# Substitutions in a Helical Minibinder against a DRBM Domain-Containing Protein

The target was a DRBM domain-containing protein from Acidobacteriota.

Target sequence: MKPVDYSLERRELAGWPVTIETYKLDEVYHCTIANVDPGARIARADGATREEAEQQAIAKATRYLQQTRRFSTR

Starting binder sequence: EFVFSGLSEEEKKFLRELADKLETLYERLKKKGSPREIIRVLIKEVRYEAKKEGFSEDFEDWLSLQIIYGLMKGISIEEVIEYIIEENEQ

Predicted starting complex, target first:
Amino acid sequence: MKPVDYSLERRELAGWPVTIETYKLDEVYHCTIANVDPGARIARADGATREEAEQQAIAKATRYLQQTRRFSTR
Amino acid sequence: EFVFSGLSEEEKKFLRELADKLETLYERLKKKGSPREIIRVLIKEVRYEAKKEGFSEDFEDWLSLQIIYGLMKGISIEEVIEYIIEENEQ
């Protein structure tokens, strides 16, 4: 099967630049969020719609990024 | 809090063993590559070990991000792992 309805955009989450990649494969939307540097995956989610997949992935990524704040205190 | 406030004894044991493996790997790599390349190799090892032990993809993503961010801030792997474990023991 080939992915369709592909998108890739850059956004800022919790103060960090990220990429949000979304596509449809086998009737399921897949969303992957990665940091721009070093380019590693932060979170992903699937959904029946683009909005579901993106909202879930963004929520996870935001939580994980916020939890890394402990390393920047002092 | 949902991610790390529920760390099981199995997860804690895995994290302690992982820290040892990653420190060993880091010592071998630091002479050979750029900091960014080293981080990428370490994260591949983190994901491999977590997947082998049967942990969820969410656990992989969360853990790898904590390690990336800690390393980018100059915090050692053992310090990142210890902090995660200690925070979840309270």

Structures and binding effects alike were computed, by modelling each interface and scoring the model; nothing was measured.

## N-terminal loop, helix 3 and helix 4

The first mutant combined F4Q, D58I and V80W in the starting design, which served as the first template. According to the prediction, the three together made the binder far worse at holding the target. In the template, binder Phe4 packed on target Gln67, binder Asp58 formed a salt bridge with target Lys60, and binder Val80 packed on target Phe71. The mutant's side chains could not be placed reliably, so its new contacts are unknown. One likely factor is that isoleucine cannot pair with the charge of Lys60, but the substitutions were not separated. The template stayed.

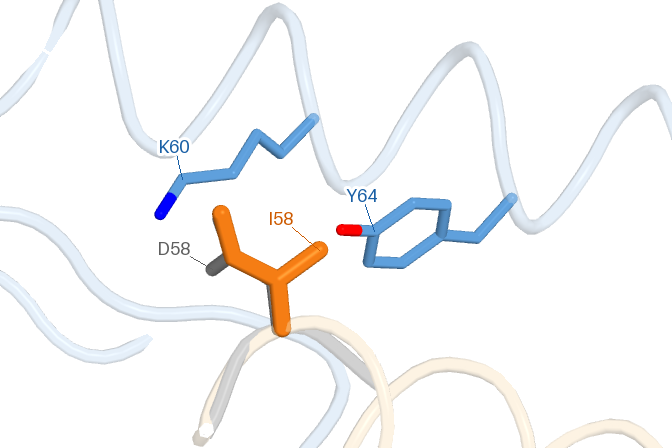
D58I, laid onto the earlier design's pose, with the old side chain in gray, the new one in orange and target residues Lys60 and Tyr64 in blue. Only one of the repeated predictions is pictured each time, with dashes for its possible hydrogen bonds; the discussion ignores those that don't recur across predictions.

The next mutant carried I75M alone, in the loop before helix 4. It was predicted to be a weaker binder than the template. Binder Ile75 packed on target Phe71, and so did its methionine replacement. Elsewhere, binder Val80 lost its contact with Phe71 and binder Glu57 lost its salt bridge with target Arg44. Both side chains at position 75 are nonpolar, and the local contacts do not explain the drop. The template was unchanged.

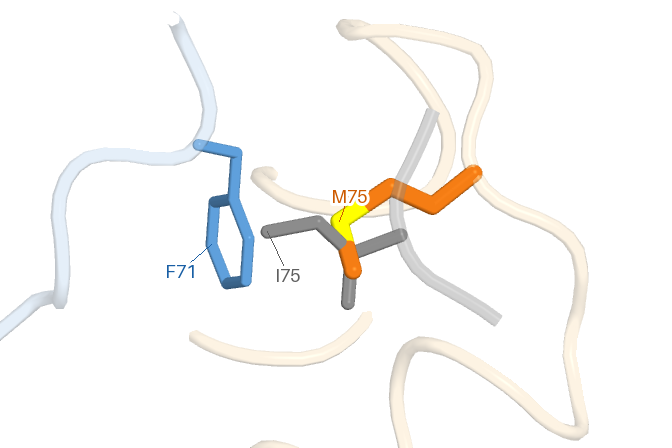
I75M beside target residue Phe71.

## Helices 2 and 3 across the target's strands

R47Q, W62F and Y69M were then introduced together. The computed reading was a probable gain in affinity, and a large one. Binder Arg47, on helix 2, had bonded to the backbone of target Arg41 despite the like charge; Gln47 only grazed Ala40 and Arg41. On helix 3, Trp62 had packed on target Tyr64 and hydrogen-bonded to Gln67, whereas Phe62 packed on both. Tyr69 had packed on target Trp16 and Thr68, and Met69 added Phe71. Relief of the repulsion at Arg41 may have contributed, though no single substitution can be credited. This mutant became the template.

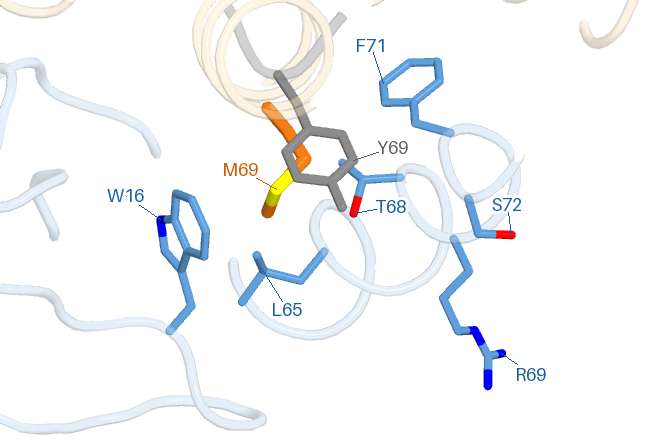
Y69M with target residues Trp16, Leu65, Thr68, Arg69, Phe71 and Ser72.

E1H, R36F and K73D followed as a set. According to the prediction, they made the binder far worse at holding the target. In the template, binder Glu1 lay lightly against target Arg63 and Gln67, Arg36 on helix 2 packed on target Asp37, and Lys73 near the end of helix 3 touched Thr68 and Phe71. The mutant gave no dependable placement for the new side chains. Phenylalanine offers no positive charge to the acidic Asp37, which may be part of the cost. The set was not carried forward.

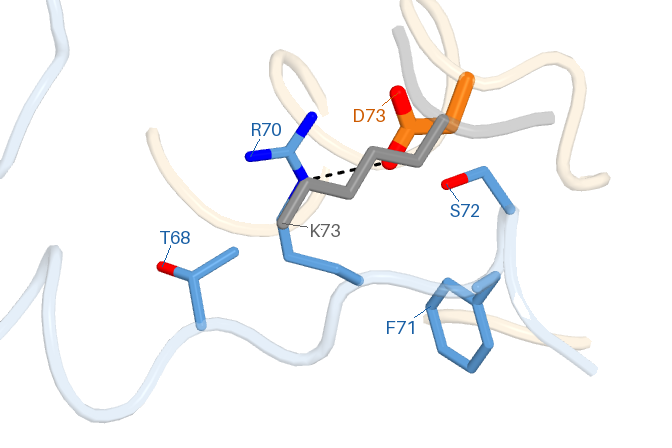
K73D with target residues Thr68, Arg70, Phe71 and Ser72.

D61N tested helix 3 by itself. This mutant was predicted to be a far weaker binder than the template. Binder Asp61 had formed salt bridges with target Arg41 and Arg44 while packing on Arg41, Ile42 and Ala43. Asn61 kept a hydrogen bond to Arg41 and packed on Arg41 and Ile42, but both salt bridges were gone. Asparagine is close to aspartate in size but neutral, so the lost charge is the probable reason. The template remained in place.

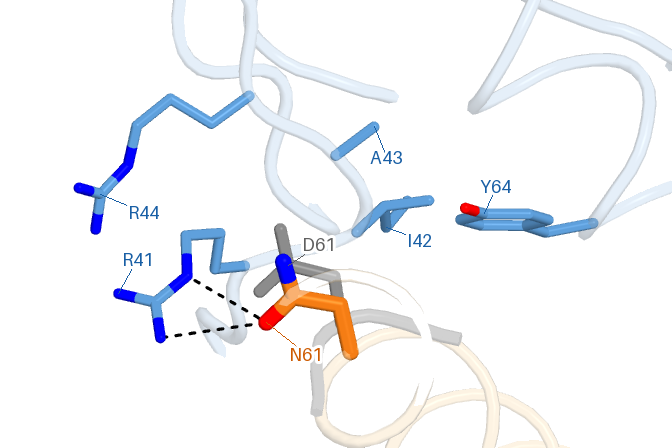
D61N with target residues Arg41, Ile42, Ala43, Arg44 and Tyr64.

## Helix 4 and the central face of helix 3

Y83I changed a single residue on helix 4. The computed reading was a probable gain in affinity. Binder Tyr83 had packed on target Arg70 and Phe71; Ile83 packed on both and also on Arg74. A compact aliphatic side chain appears to suit this mostly nonpolar contact, although other contacts shifted as well. Y83I was carried forward into the template.

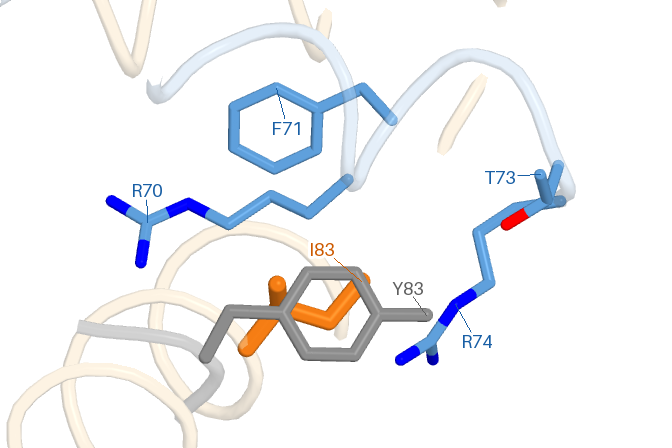
Y83I with target residues Arg70, Phe71, Thr73 and Arg74.

I39N, L65R and Q66L were made together on helices 2 and 3. According to the prediction, the binder became far worse at holding the target. Binder Ile39 had packed on target Pro38. Binder Leu65 had packed on target Ile42, Tyr64, Leu65 and Thr68. Binder Gln66 had hydrogen-bonded to Arg70 and the backbone of Tyr64 while packing on Phe71. None of the replacements could be positioned with confidence. Placing a charged arginine in the largely nonpolar surroundings of position 65 is a plausible source of trouble, but not an isolated one. The template was retained.

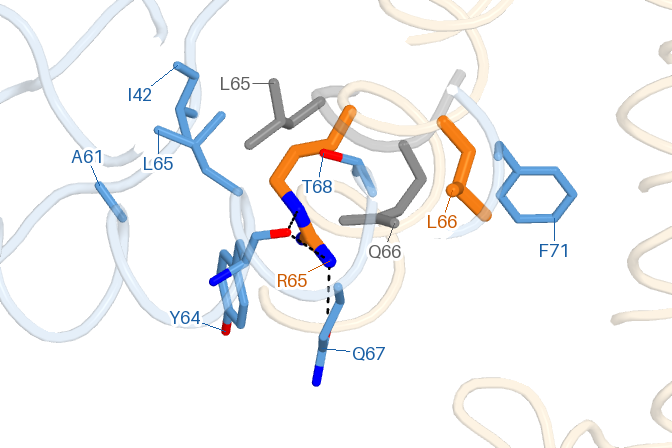
L65R and Q66L with target residues Ile42, Ala61, Tyr64, Leu65, Gln67, Thr68 and Phe71.

F4P returned to the N-terminal loop. The mutant was predicted to bind about as well as the template. Binder Phe4 had only brushed target Gln67, while Pro4 packed on it, and binder Glu1 gained a salt bridge with target Arg63. These additions brought no clear predicted benefit. Both side chains are nonpolar, which may be enough at this lightly used position. Phe4 stayed in the template.

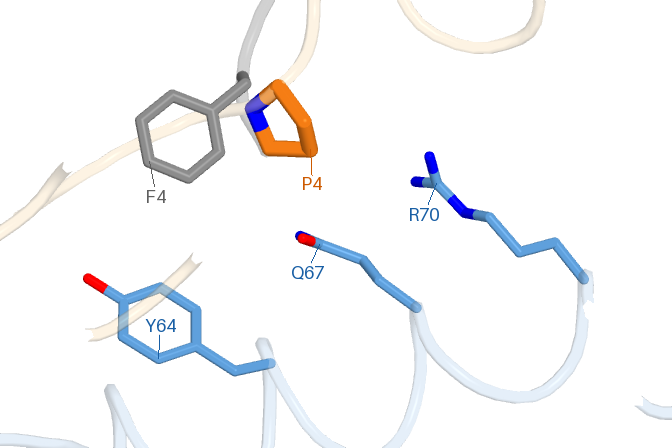
F4P with target residues Tyr64, Gln67 and Arg70.

D61S, S64G and Q66Y altered helix 3 at three points. The computed reading was a probable and large loss in affinity. Binder Asp61 had paired with target Arg41 and Arg44 and packed on Ile42 and Ala43. Ser64 had sat lightly against Arg41, and Gln66 had bonded to Arg70 and the backbone of Tyr64 while packing on Phe71. The mutant's contacts could not be resolved. Serine, like asparagine, lacks the negative charge of Asp61, a likely contributor within this set. The template did not change.

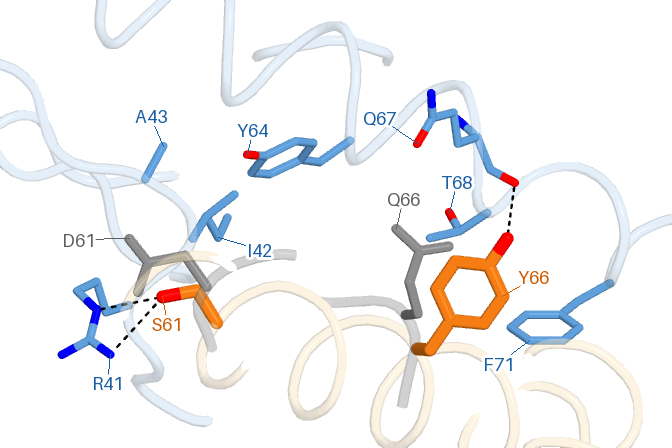
Q66Y and D61S with target residues Arg41, Ile42, Ala43, Tyr64, Gln67, Thr68 and Phe71.

## From Asp37 to Trp16 and Phe71

R36G, M69L and I84V spanned helices 2, 3 and 4. According to the prediction, they made the binder far worse at holding the target. Binder Arg36 had packed on and formed a salt bridge with target Asp37; Gly36 merely touched Pro38. Leu69 kept Met69's packing on Trp16, Thr68 and Phe71. Ile84 had lightly touched Arg70 and Phe71, contacts that Val84 did not hold steadily. Loss of the charge pair at Asp37 is the clearest visible change, though its share is unknown. The template was kept.

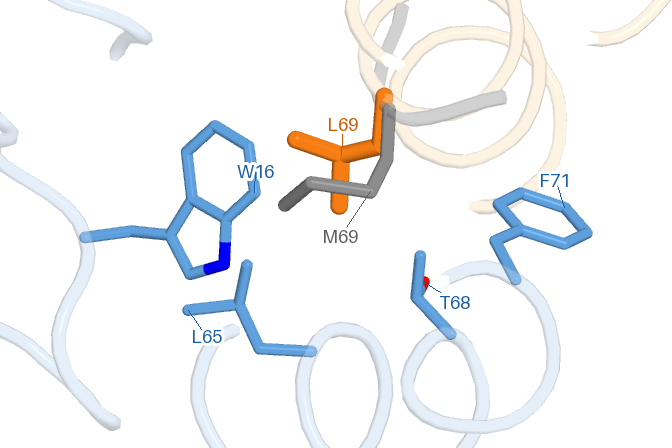
M69L with target residues Trp16, Leu65, Thr68 and Phe71.

S64T was a small substitution on helix 3. The mutant was predicted to be no different from the template in binding. Binder Ser64 had grazed target Arg41, and Thr64 grazed Ala40, Arg41 and Ile42. Binder Glu60 and Asp61 lost their salt bridges with Arg41. The swap retains a hydroxyl group and adds little bulk, consistent with a small effect. It was not adopted here.

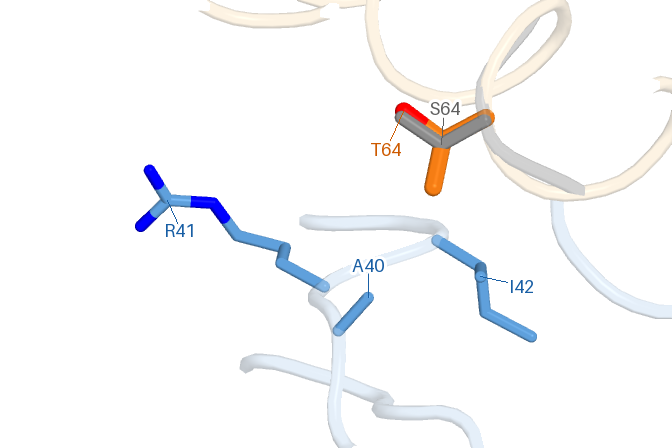
S64T with target residues Ala40, Arg41 and Ile42.

K73Q was tested alone near the end of helix 3. The computed reading was a probable loss in affinity, and a large one. Binder Lys73 had packed on target Phe71 and Ser72, while Gln73 packed only on Phe71. Binder Gln66 gained a hydrogen bond to target Thr68, and binder Met72 gained packing on Pro38. Glutamine is shorter and uncharged, but the contacts do not account for so large a drop. Lys73 remained in the template.

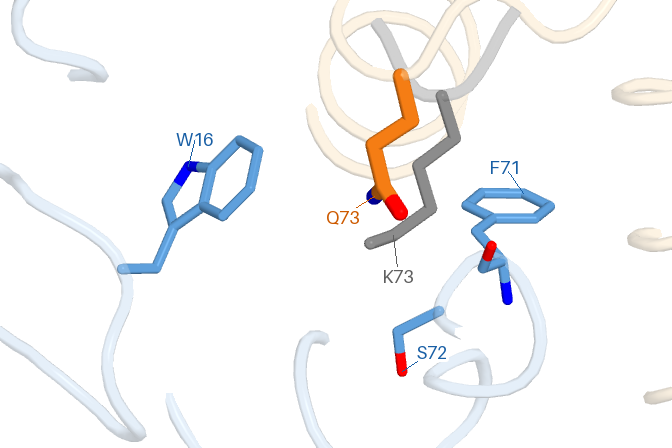
K73Q with target residues Trp16, Phe71 and Ser72.

## Charged and polar positions around the rim

E1H, M72K and I75H were combined next. According to the prediction, the binder was no better or worse at holding the target. Neither Glu1 nor His1 made a steady contact. Binder Met72 had packed on target Trp16; Lys72 did too, and bonded to the backbone of Asp37. His75 kept Ile75's packing on Phe71 and Arg74 and bonded to the backbone of Ser72. Meanwhile, binder Asp61 lost its salt bridge with Arg41, which may have offset the new bonds. The set was left out.

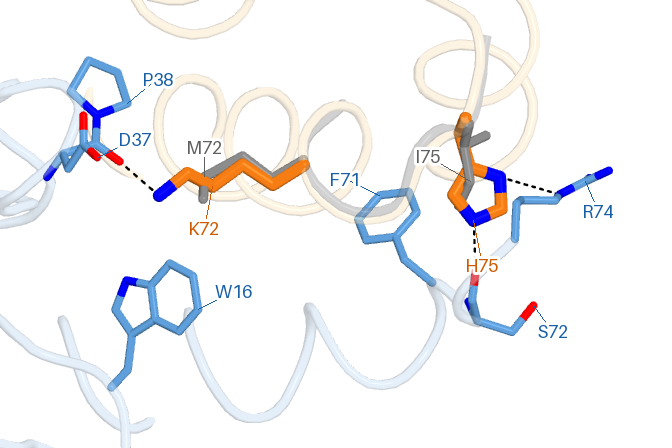
I75H and M72K with target residues Trp16, Asp37, Pro38, Phe71, Ser72 and Arg74.

R36Y, E57K and F62Y were introduced together. The mutant was predicted to be a far weaker binder than the template. Tyr36 packed on target Asp37 and Pro38 but lost Arg36's salt bridge with Asp37. Binder Glu57 had paired with target Arg44; Lys57 instead set a like charge beside it. Phe62 had packed on Tyr64 and Gln67, and Tyr62 kept only Tyr64. The loss of favorable charge pairing probably mattered, but the set does not show which substitution was costly. The template stood.

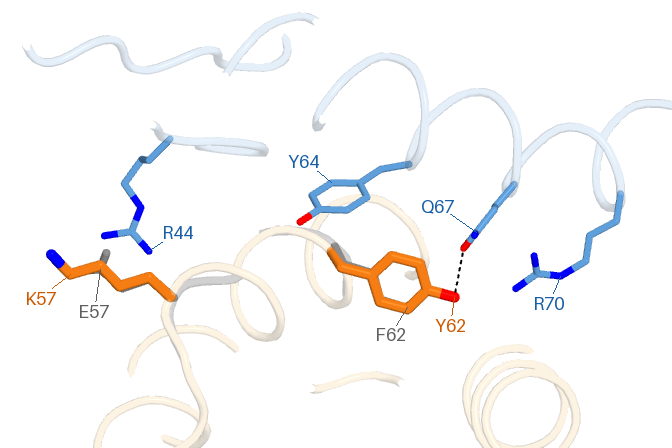
F62Y and E57K with target residues Arg44, Tyr64, Gln67 and Arg70.

D58N, E60N and M69V changed three helix 3 positions. The computed reading was a probable and large loss in affinity. Binder Asp58 had formed a salt bridge with target Lys60, which Asn58 replaced with a hydrogen bond. Glu60 had paired with Arg41 and Arg44, whereas Asn60 made no steady contact. Val69 packed on the same Trp16, Thr68 and Phe71 as Met69. Removing two negative charges that faced basic target residues is the likeliest common factor. None of the three was carried forward.

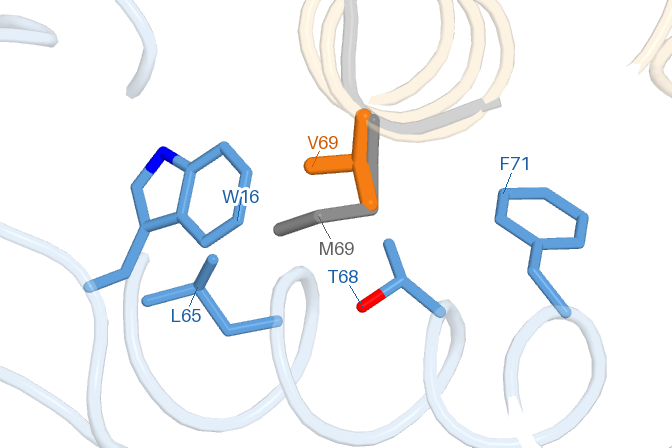
M69V with target residues Trp16, Leu65, Thr68 and Phe71.

## The helix 3 core, helix 4 and Arg44

S64T reappeared alongside L65A and M72L. According to the prediction, this set made the binder better at holding the target. Thr64 again only grazed Ala40, Arg41 and Ile42. Binder Leu65 had packed on target Ile42, Tyr64, Leu65 and Thr68; Ala65 kept only Ile42. Leu72 held Met72's packing on Trp16 and added Pro38. Since S64T alone had made little difference, the gain probably rested on L65A, M72L or the combination. All three substitutions entered the template.

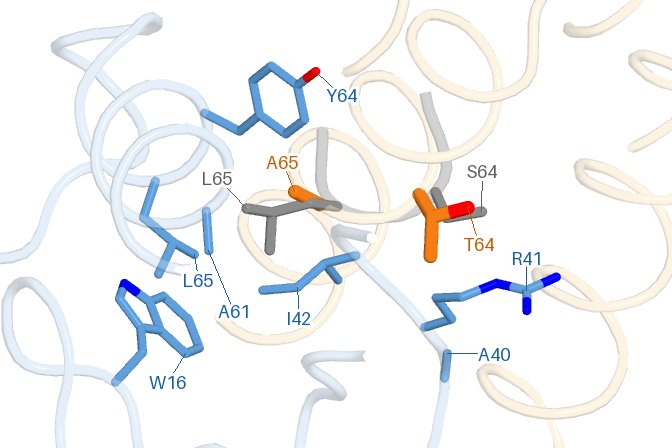
L65A and S64T with target residues Trp16, Ala40, Arg41, Ile42, Ala61, Tyr64 and Leu65.

E87L was made alone at the end of helix 4. The mutant was predicted to be a weaker binder than the template. Binder Glu87 had formed a salt bridge with target Arg70, bonded to the backbone of Arg69 and Arg70, and packed on Thr68 and Arg70. Leu87 merely skimmed Gln67. A nonpolar side chain cannot replace those charged and polar contacts, the probable reason for the loss. Glu87 was kept.

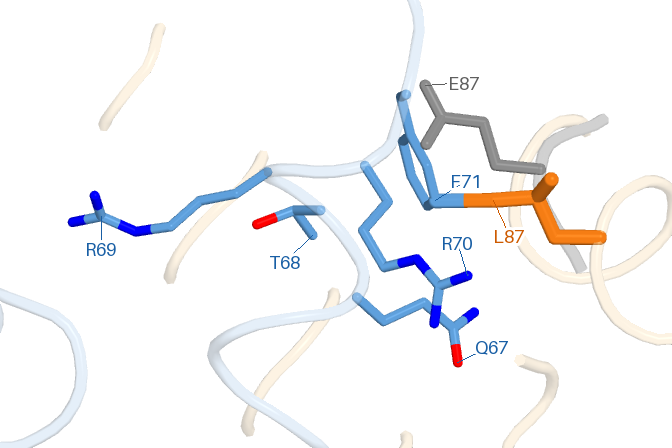
E87L with target residues Gln67, Thr68, Arg69, Arg70 and Phe71.

I38V, E57K and V80I formed the last set. The computed reading was probably no real difference in affinity. Neither Ile38 nor Val38 held a steady target contact, and Ile80 packed on target Phe71 as Val80 had. Lys57 lost Glu57's salt bridge with Arg44 and placed a like charge there, yet binder Glu60 and Asp61 gained salt bridges with Arg41. Those gains may have compensated. The template was unchanged, and it was the best design overall.

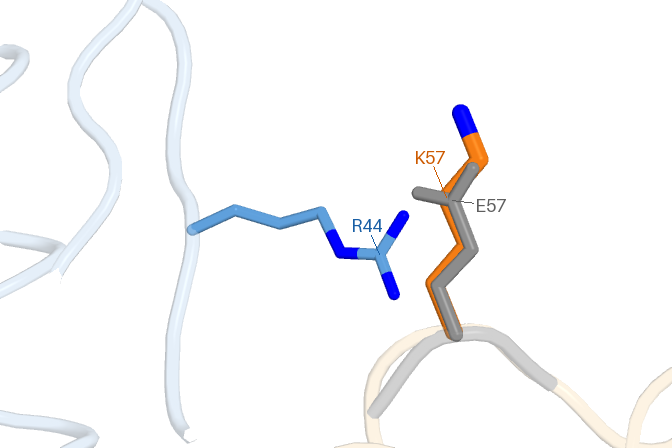
E57K beside target residue Arg44.

Relative to the start, the final design carried R47Q, W62F, S64T, L65A, Y69M, M72L and Y83I, and was predicted to bind far better.

Final binder sequence: EFVFSGLSEEEKKFLRELADKLETLYERLKKKGSPREIIRVLIKEVQYEAKKEGFSEDFEDFLTAQIIMGLLKGISIEEVIEIIIEENEQ

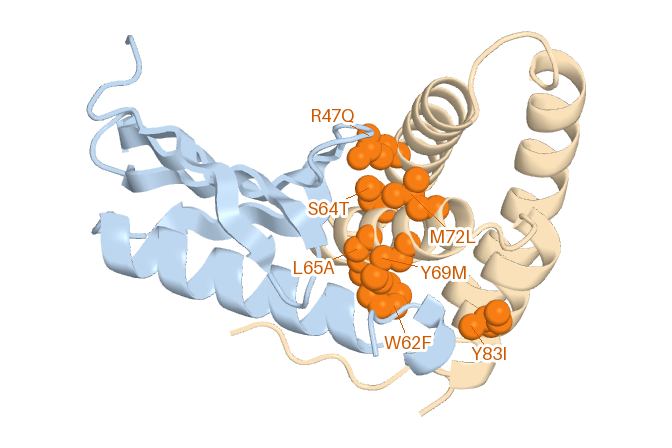
The whole final complex, with the target in pale blue, the binder in pale orange and the side chains that differ from the start as orange spheres.

## What this target wants from a binder

The predictions favor negative side chains facing the target's basic residues. Asp61, near Arg41 and Arg44, and Glu87, at Arg70, have the firmest support, because each was neutralized alone at a predicted cost. Asp58 and Glu60 fit the same pattern, but only from combined substitutions. Glu57 looks less critical: its reversal to lysine appeared in one poor set and one neutral set.

Arginine is favored at position 36, opposite the target's Asp37; phenylalanine, glycine and tyrosine there all belonged to much weaker sets. Lysine is favored at 73, where glutamine alone was costly for reasons the contacts leave open.

Around Trp16, Pro38 and Phe71, the predictions favor nonpolar side chains: methionine at 69, leucine at 72 and isoleucine at 83. Only the last was isolated, and lysine at 72 was tolerated within a neutral set. Alanine at 65 appeared in an improved set, arginine in a much weaker one. Gln66 is best kept, since leucine and tyrosine occurred only in much weaker sets. Positions 4 and 64 tolerated proline and threonine, respectively.

The main things to avoid are neutralizing Asp61 or Glu87, replacing Lys73, and judging a substitution by contact gains alone.